Client: My target is a bacterial Rieske domain-containing protein: MTGTRVVEASAIPHPGDFITVRVDATPYLVTHDANGQVHVLVNTCTHQAATVCRATSGNADSFECPNHFWVYRNDGTFVGSRLALATGREAPADPSKNLASVPFTVADGWIVAHTD

My starting minibinder has 86 residues: SEEELRREFEYYARKMRRMRERGASEAAIAAALREMLRRLGLDELFDRLSERDKRNVLYNVVYDPEFTKEELLLMIKLYIEREAAR

The two are predicted to dock like this:
């Protein structure tokens, strides 16, 4: 299987750490969640395709798209819009709205995304 | 009253959605949005928004049938607060 090196695993050593990187036109959001799991996510809002996280790196449990305030956990799960949540309109679980998740392996200290 | 303002929002939101379905121009739909905002007392705040943020507001009003007046107000406030923090 052909893979793409996206970031070194040592770059996100702590829970909440994330890095954004664009490789071969794909905008990745690579995260380390509270359960110790790494996620390779596509950094594209599932609403209207805006870039979700505009920071290069940081530590966060969730991300908010700046356009319509859609919120995602750092495992990619869609939570709802901040507008709906703050005004009491519930957002039921909807996996079709989750950020696209990319299968990956760790090889030679690198997180390697597999898009095929 | 708040209930009256909610009814105003719903009337214009339905009107704009019907305009879109009938192929009305973007200019005609934007004019309806501005009239709604004037009646809700939100037109001056909206005018402070960037063109991108204005389009994002219009999108929610026209394409989200569950979008509410309370969400509209919060959305505008959040955009203004974001610009003030820059």
């Amino acid at each position: 299987m052909t893979g793409t090196r996206v970031v070194e695993a040592s770059a996100i050593p702590h829970p909440g750490d994330f890095i954004t990187v664009r490789v071969d036109a794909t905008p990745y959001l690579v995260t380390h969640d509270a359960n110790g799991q790494v996620h390779v996510l596509v950094n594209t809002c599932t609403h209207q395709a805006a870039t979700v996280c505009r920071a290069t790196s940081g530590n966060a449990d969730s991300f908010e798209c700046p356009n319509h305030f859609w919120v995602y956990r750092n495992d990619g799960t869609f939570v709802g819009s901040r507008l709906a949540l703050a005004t009491g309109r519930e957002a039921p679980a909807d996996p079709s709205k989750n950020l696209a998740s990319v299968p990956f392996t760790v090889a030679d200290g690198w997180i390697v995304a597999h898009t095929d | 009253s708040e209930e009256e303002l909610r009814r105003e929002f719903e009337y214009y939101a339905r009107k704009m959605r019907r305009m879109r379905e009938r192929g009305a121009s973007e200019a005609a739909i934007a004019a309806a949005l501005r009239e709604m905002l004037r009646r809700l007392g939100l037109d001056e705040l909206f005018d402070r928004l960037s063109e991108r943020d204005k389009r994002n507001v219009l999108y929610n009003v026209v394409y989200d049938p569950e979008f509410t007046k309370e969400e509209l107000l919060l959305m505008i406030k959040l955009y203004i607060e974001r610009e003030a923090a820059r």

Where does it sit?

Consultant: Its fourth and fifth helices and their connecting loop face the target around H47, Q48, P66 to F69, R82, L83 and R89. All structures and outcomes here are predictions, so experiments might show something different.

Client: The first trial is E to Y at position 71. Binder E71 touches target L83 and forms a salt bridge with target R89. Keep or toss?

Consultant: Toss; predicted binding worsens greatly. No reliable pose emerges, perhaps because tyrosine adds bulk and removes the charge that pairs with arginine.

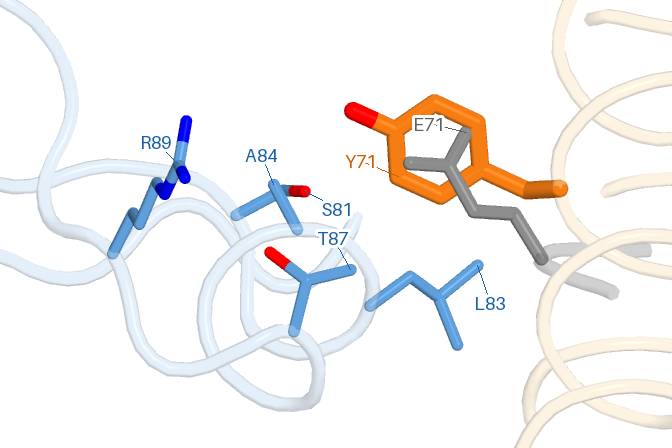
E to Y at position 71, with the old side chain gray, the new orange, and target residues including L83 and R89 blue. Only one of the repeated predictions is pictured each time, with dashes for its possible hydrogen bonds; the text goes by what most predictions agree on, which may be fewer bonds.

Client: Binder N56 touches target N67 and H68, and binder Y59 meets target H47 and Q48. Would N to T at position 56 with Y to L at position 59 be a step backward?

Consultant: Yes, predicted binding falls sharply, with no dependable pose. Losing tyrosine's hydrogen bond to target Q48 may contribute, but either edit could be responsible.

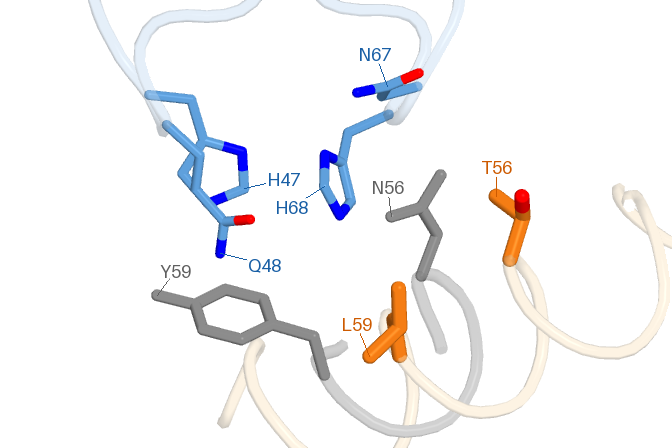
N to T at position 56 and Y to L at position 59, with target H47, Q48, N67 and H68.

Client: Binder Y79 rests on target F69 and hydrogen-bonds to target N67's backbone. What's the outcome of Y to K at position 79?

Consultant: A predicted improvement, making this the baseline, the design that edits now build on. Lysine keeps both contacts and also bonds to target P66's backbone, while binder M75 gains target F69. A flexible chain ending in an amine probably suits these backbone carbonyls.

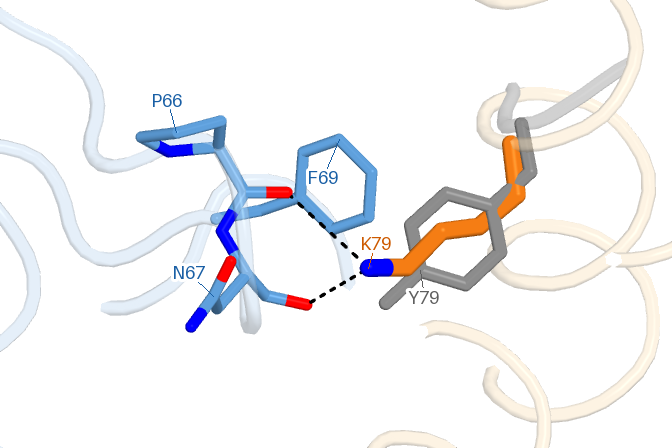
Y to K at position 79, with target P66, N67 and F69.

Client: Binder N60 touches target H68. With N to Q at position 60, is the binder less sticky?

Consultant: Yes, it is predicted to be less sticky. Glutamine keeps that contact, but binder M75 loses target H68 and F69, suggesting that the extra length disturbs nearby packing.

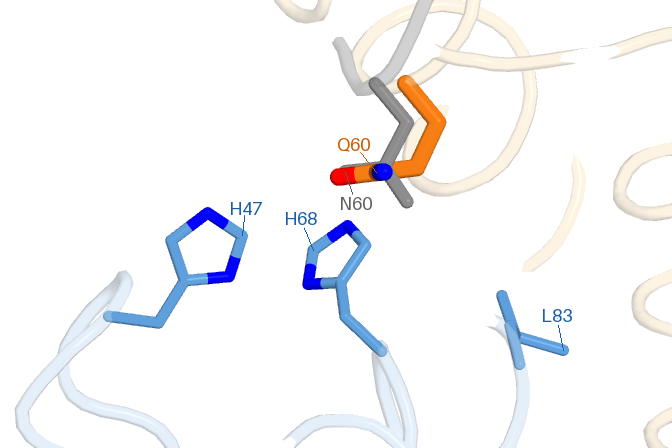
N to Q at position 60, with target H47, H68 and L83.

Client: Binder N56 lies against target N67 and H68, and binder L74 against target L83. N to L at position 56 with L to I at position 74: keep or toss?

Consultant: Toss; computed binding is far worse and the placement uncertain. Lost polarity at 56 or altered branching at 74 might explain it.

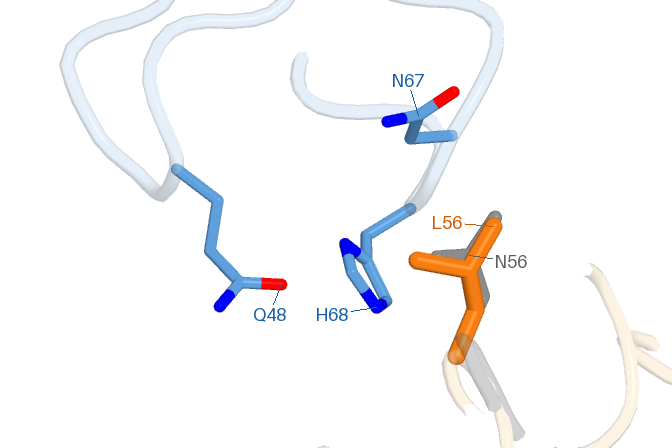
N to L at position 56, with target Q48, N67 and H68.

Client: Would N to F at position 60, replacing an asparagine against target H68, be a step backward?

Consultant: Yes, a large predicted one, without a credible pose. Both glutamine and phenylalanine are bigger than asparagine, so room may be limited.

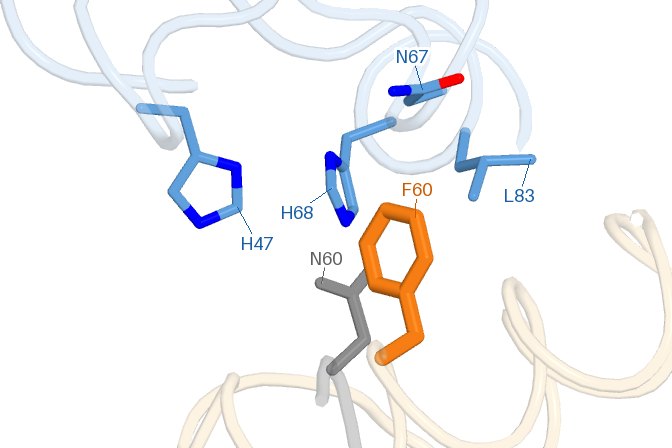
N to F at position 60, with target H47, N67, H68 and L83.

Client: Binder R52 sits near the likewise positive target R54, and binder Y63 has no lasting contact. What comes of R to H at position 52 with Y to E at position 63?

Consultant: Improved predicted binding, so both enter the baseline. Binder H52 hydrogen-bonds to target N67, while binder E63 finds no steady partner. The new bond and reduced repulsion plausibly help, though neither edit is tested alone.

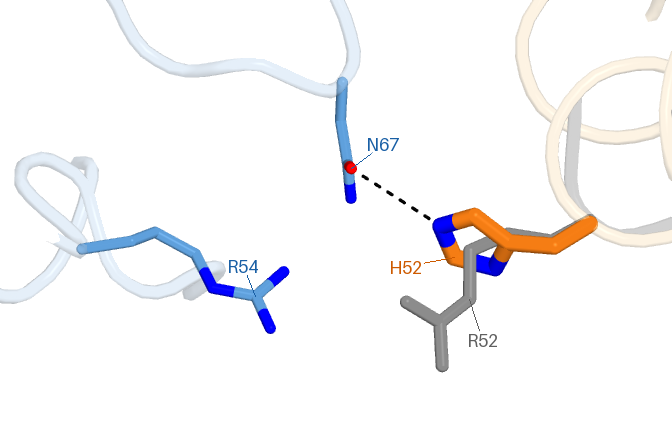
R to H at position 52, with target R54 and N67.

Client: Binder E71 now contacts target L83, A84, T87 and R89, and binder K79 meets target P66, N67 and F69. Does E to P at position 71 with K to A at position 79 reduce stickiness?

Consultant: Yes, predicted stickiness drops steeply, and no pose is convincing. Proline removes a charge and may distort the helix, while alanine cannot supply lysine's hydrogen bonds.

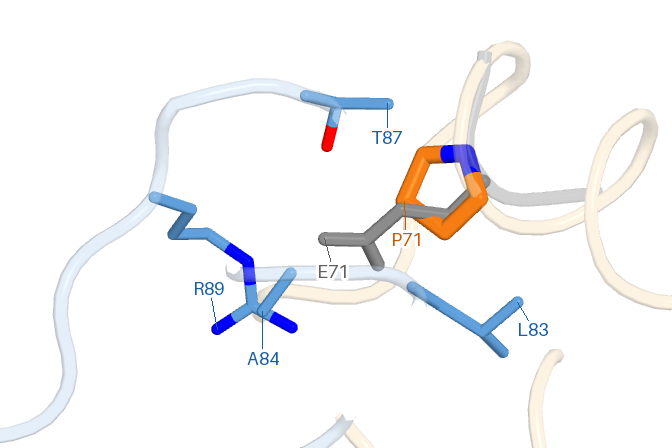
E to P at position 71, overlaid on the baseline pose, with target L83, A84, T87 and R89.

Client: Binder L78 rests against the target's F69 and R82. L to V at position 78: keep or toss?

Consultant: Toss; modelled binding is much weaker. Valine keeps target F69 but loses target R82, probably because it is too short to span both.

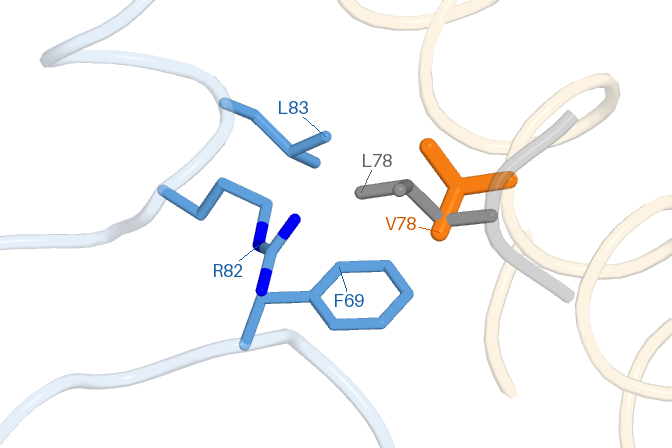
L to V at position 78, with target F69, R82 and L83.

Client: Binder E66 pairs with target R89, and binder K79 bonds to the target backbone at P66 and N67. Would E to D at position 66 with K to T at position 79 be a setback?

Consultant: Yes, predicted binding worsens greatly. Binder D66 keeps only a backbone hydrogen bond to target R89, and binder T79 just grazes target F69. Both side chains seem to lack reach, though their effects cannot be separated.

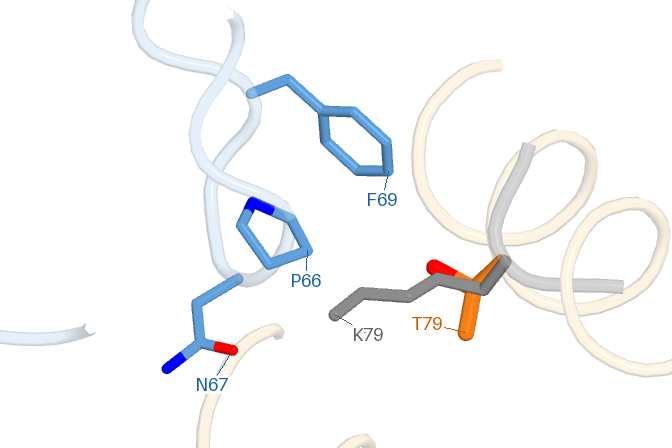
K to T at position 79, with target P66, N67 and F69.

Client: Binder M75 touches target H68, F69 and L83. Binder R82 touches target P66 and F69 and salt-bridges to target E64. What's the outcome of M to V at position 75 with R to Q at position 82?

Consultant: A large reduction in predicted binding, with the pose unresolved. Valine may leave methionine's space underfilled, but this pair cannot establish that.

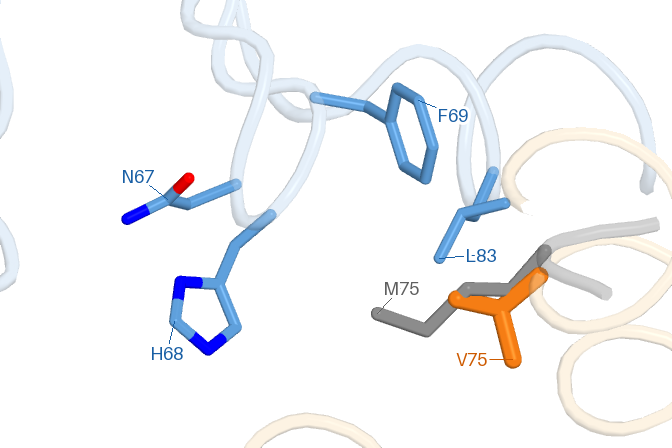
M to V at position 75, with target H68, F69 and L83.

Client: Binder N56 touches target N67 and H68, with a backbone hydrogen bond to the latter. Is the binder less sticky with N to V at position 56?

Consultant: Yes, far less in the prediction, with no trustworthy placement. A branched, nonpolar side chain may suit neither the binder's helix nor this polar target loop.

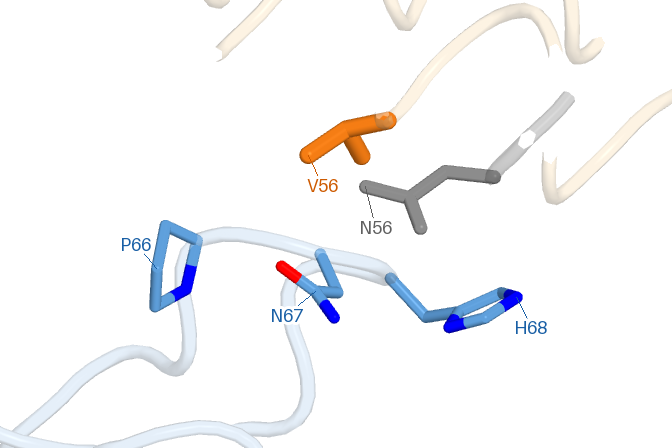
N to V at position 56, with target P66, N67 and H68.

Client: Binder E70 touches target T87, and binder M75 spans target H68, F69 and L83. E to D at position 70 with M to S at position 75: keep or toss?

Consultant: Toss; expected binding falls sharply. Aspartate still meets target T87, but serine retains only target L83. Lost packing is a plausible cause, though the edit at 70 may contribute.

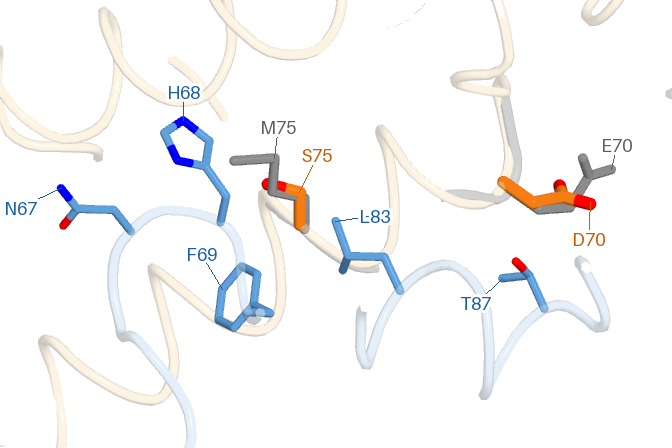
E to D at position 70 and M to S at position 75, with target H68, F69, L83 and T87.

Client: Binder N56 meets target N67 and H68, and binder Y59 meets target H47, Q48 and H68. Would N to E at position 56 with Y to H at position 59 be a step backward?

Consultant: Yes, computed binding is far worse. Both positions keep their partners, with new hydrogen bonds to target H68 and H47, though the one to target Q48 disappears. The contacts don't explain so large a drop.

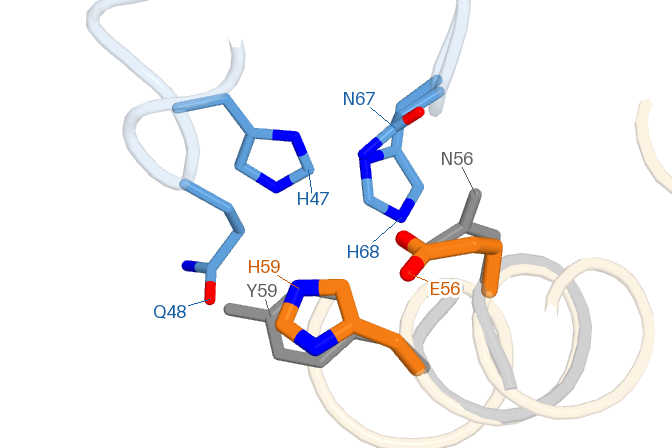
N to E at position 56 and Y to H at position 59, with target H47, Q48, N67 and H68.

Client: Binder F67 brushes target L83 and R89, and binder E71 salt-bridges to that arginine. What comes of F to Y at position 67 with E to Q at position 71?

Consultant: A large predicted reduction, leaving no reliable pose. Glutamine resembles glutamate but is neutral, so charge may matter, although the added hydroxyl at 67 could also interfere.

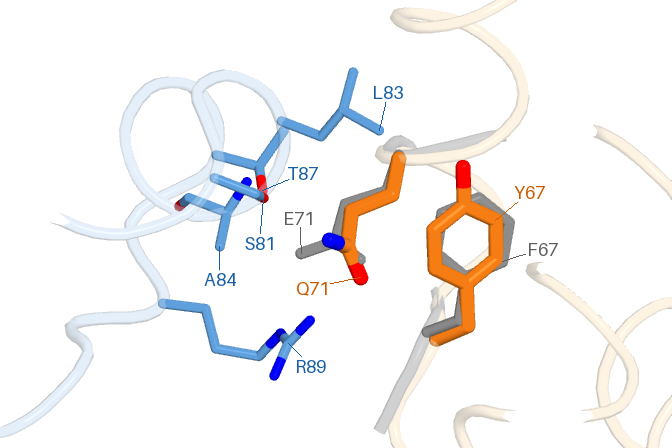
F to Y at position 67 and E to Q at position 71, overlaid on the baseline pose, with target L83 and R89.

Client: Binder Y59 lies against target H47, Q48 and H68, and binder R82 contacts target E64, P66 and F69. Does Y to D at position 59 with R to Q at position 82 make the binder less sticky?

Consultant: No, it is predicted to be much stickier, and both join the baseline. Binder D59 hydrogen-bonds to target Q48 and H68, and binder E63 now bonds to target H47. Binder Q82 bonds to target P66's backbone and touches target F69. This polar network probably outweighs the lost salt bridge, but neither edit earns sole credit.

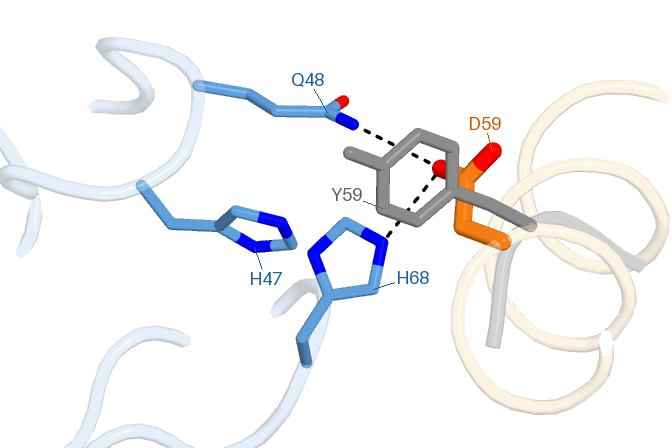
Y to D at position 59, with target H47, Q48 and H68.

Client: D to L at position 59 replaces that aspartate bonded to target Q48 and H68. Keep or toss?

Consultant: Toss; predicted binding weakens greatly. Leucine only skims those residues, and binder E63 loses its bond to target H47. This patch appears to favor hydrogen bonding over nonpolar contact.

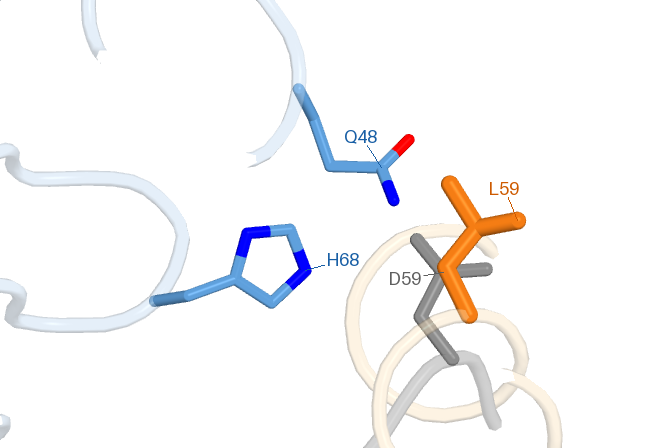
D to L at position 59, with target Q48 and H68.

Client: Which design is best overall?

Consultant: The one carrying H52, D59, E63, K79 and Q82, with a confident modelled interface and far better predicted binding than the start: SEEELRREFEYYARKMRRMRERGASEAAIAAALREMLRRLGLDELFDRLSEHDKRNVLDNVVEDPEFTKEELLLMIKLKIEQEAAR

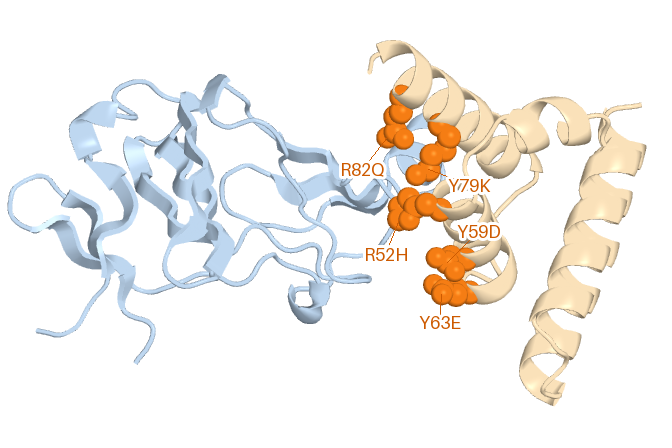
The final complex, with the target pale blue, the binder pale orange and side chains changed from the start as orange spheres.

Client: What does this target want from a binder?

Consultant: The predictions favor a nonpolar center, with binder L74, M75 and L78 covering target F69 and L83, beside acidic binder D64, E66 and E71 around target R89. They also favor hydrogen-bonding partners for the target's loops: binder D59 and E63 for target H47, Q48 and H68, and binder H52, K79 and Q82 for target P66 and N67. Small, polar asparagine remains preferred at binder positions 56 and 60.

Single edits to the binder argue against valine at 56 or 78, leucine at 59, extra bulk at 60 and tyrosine at 71. Paired edits suggest, less firmly, avoiding shorter side chains at 66, 75 and 79, and positive charge near target R54.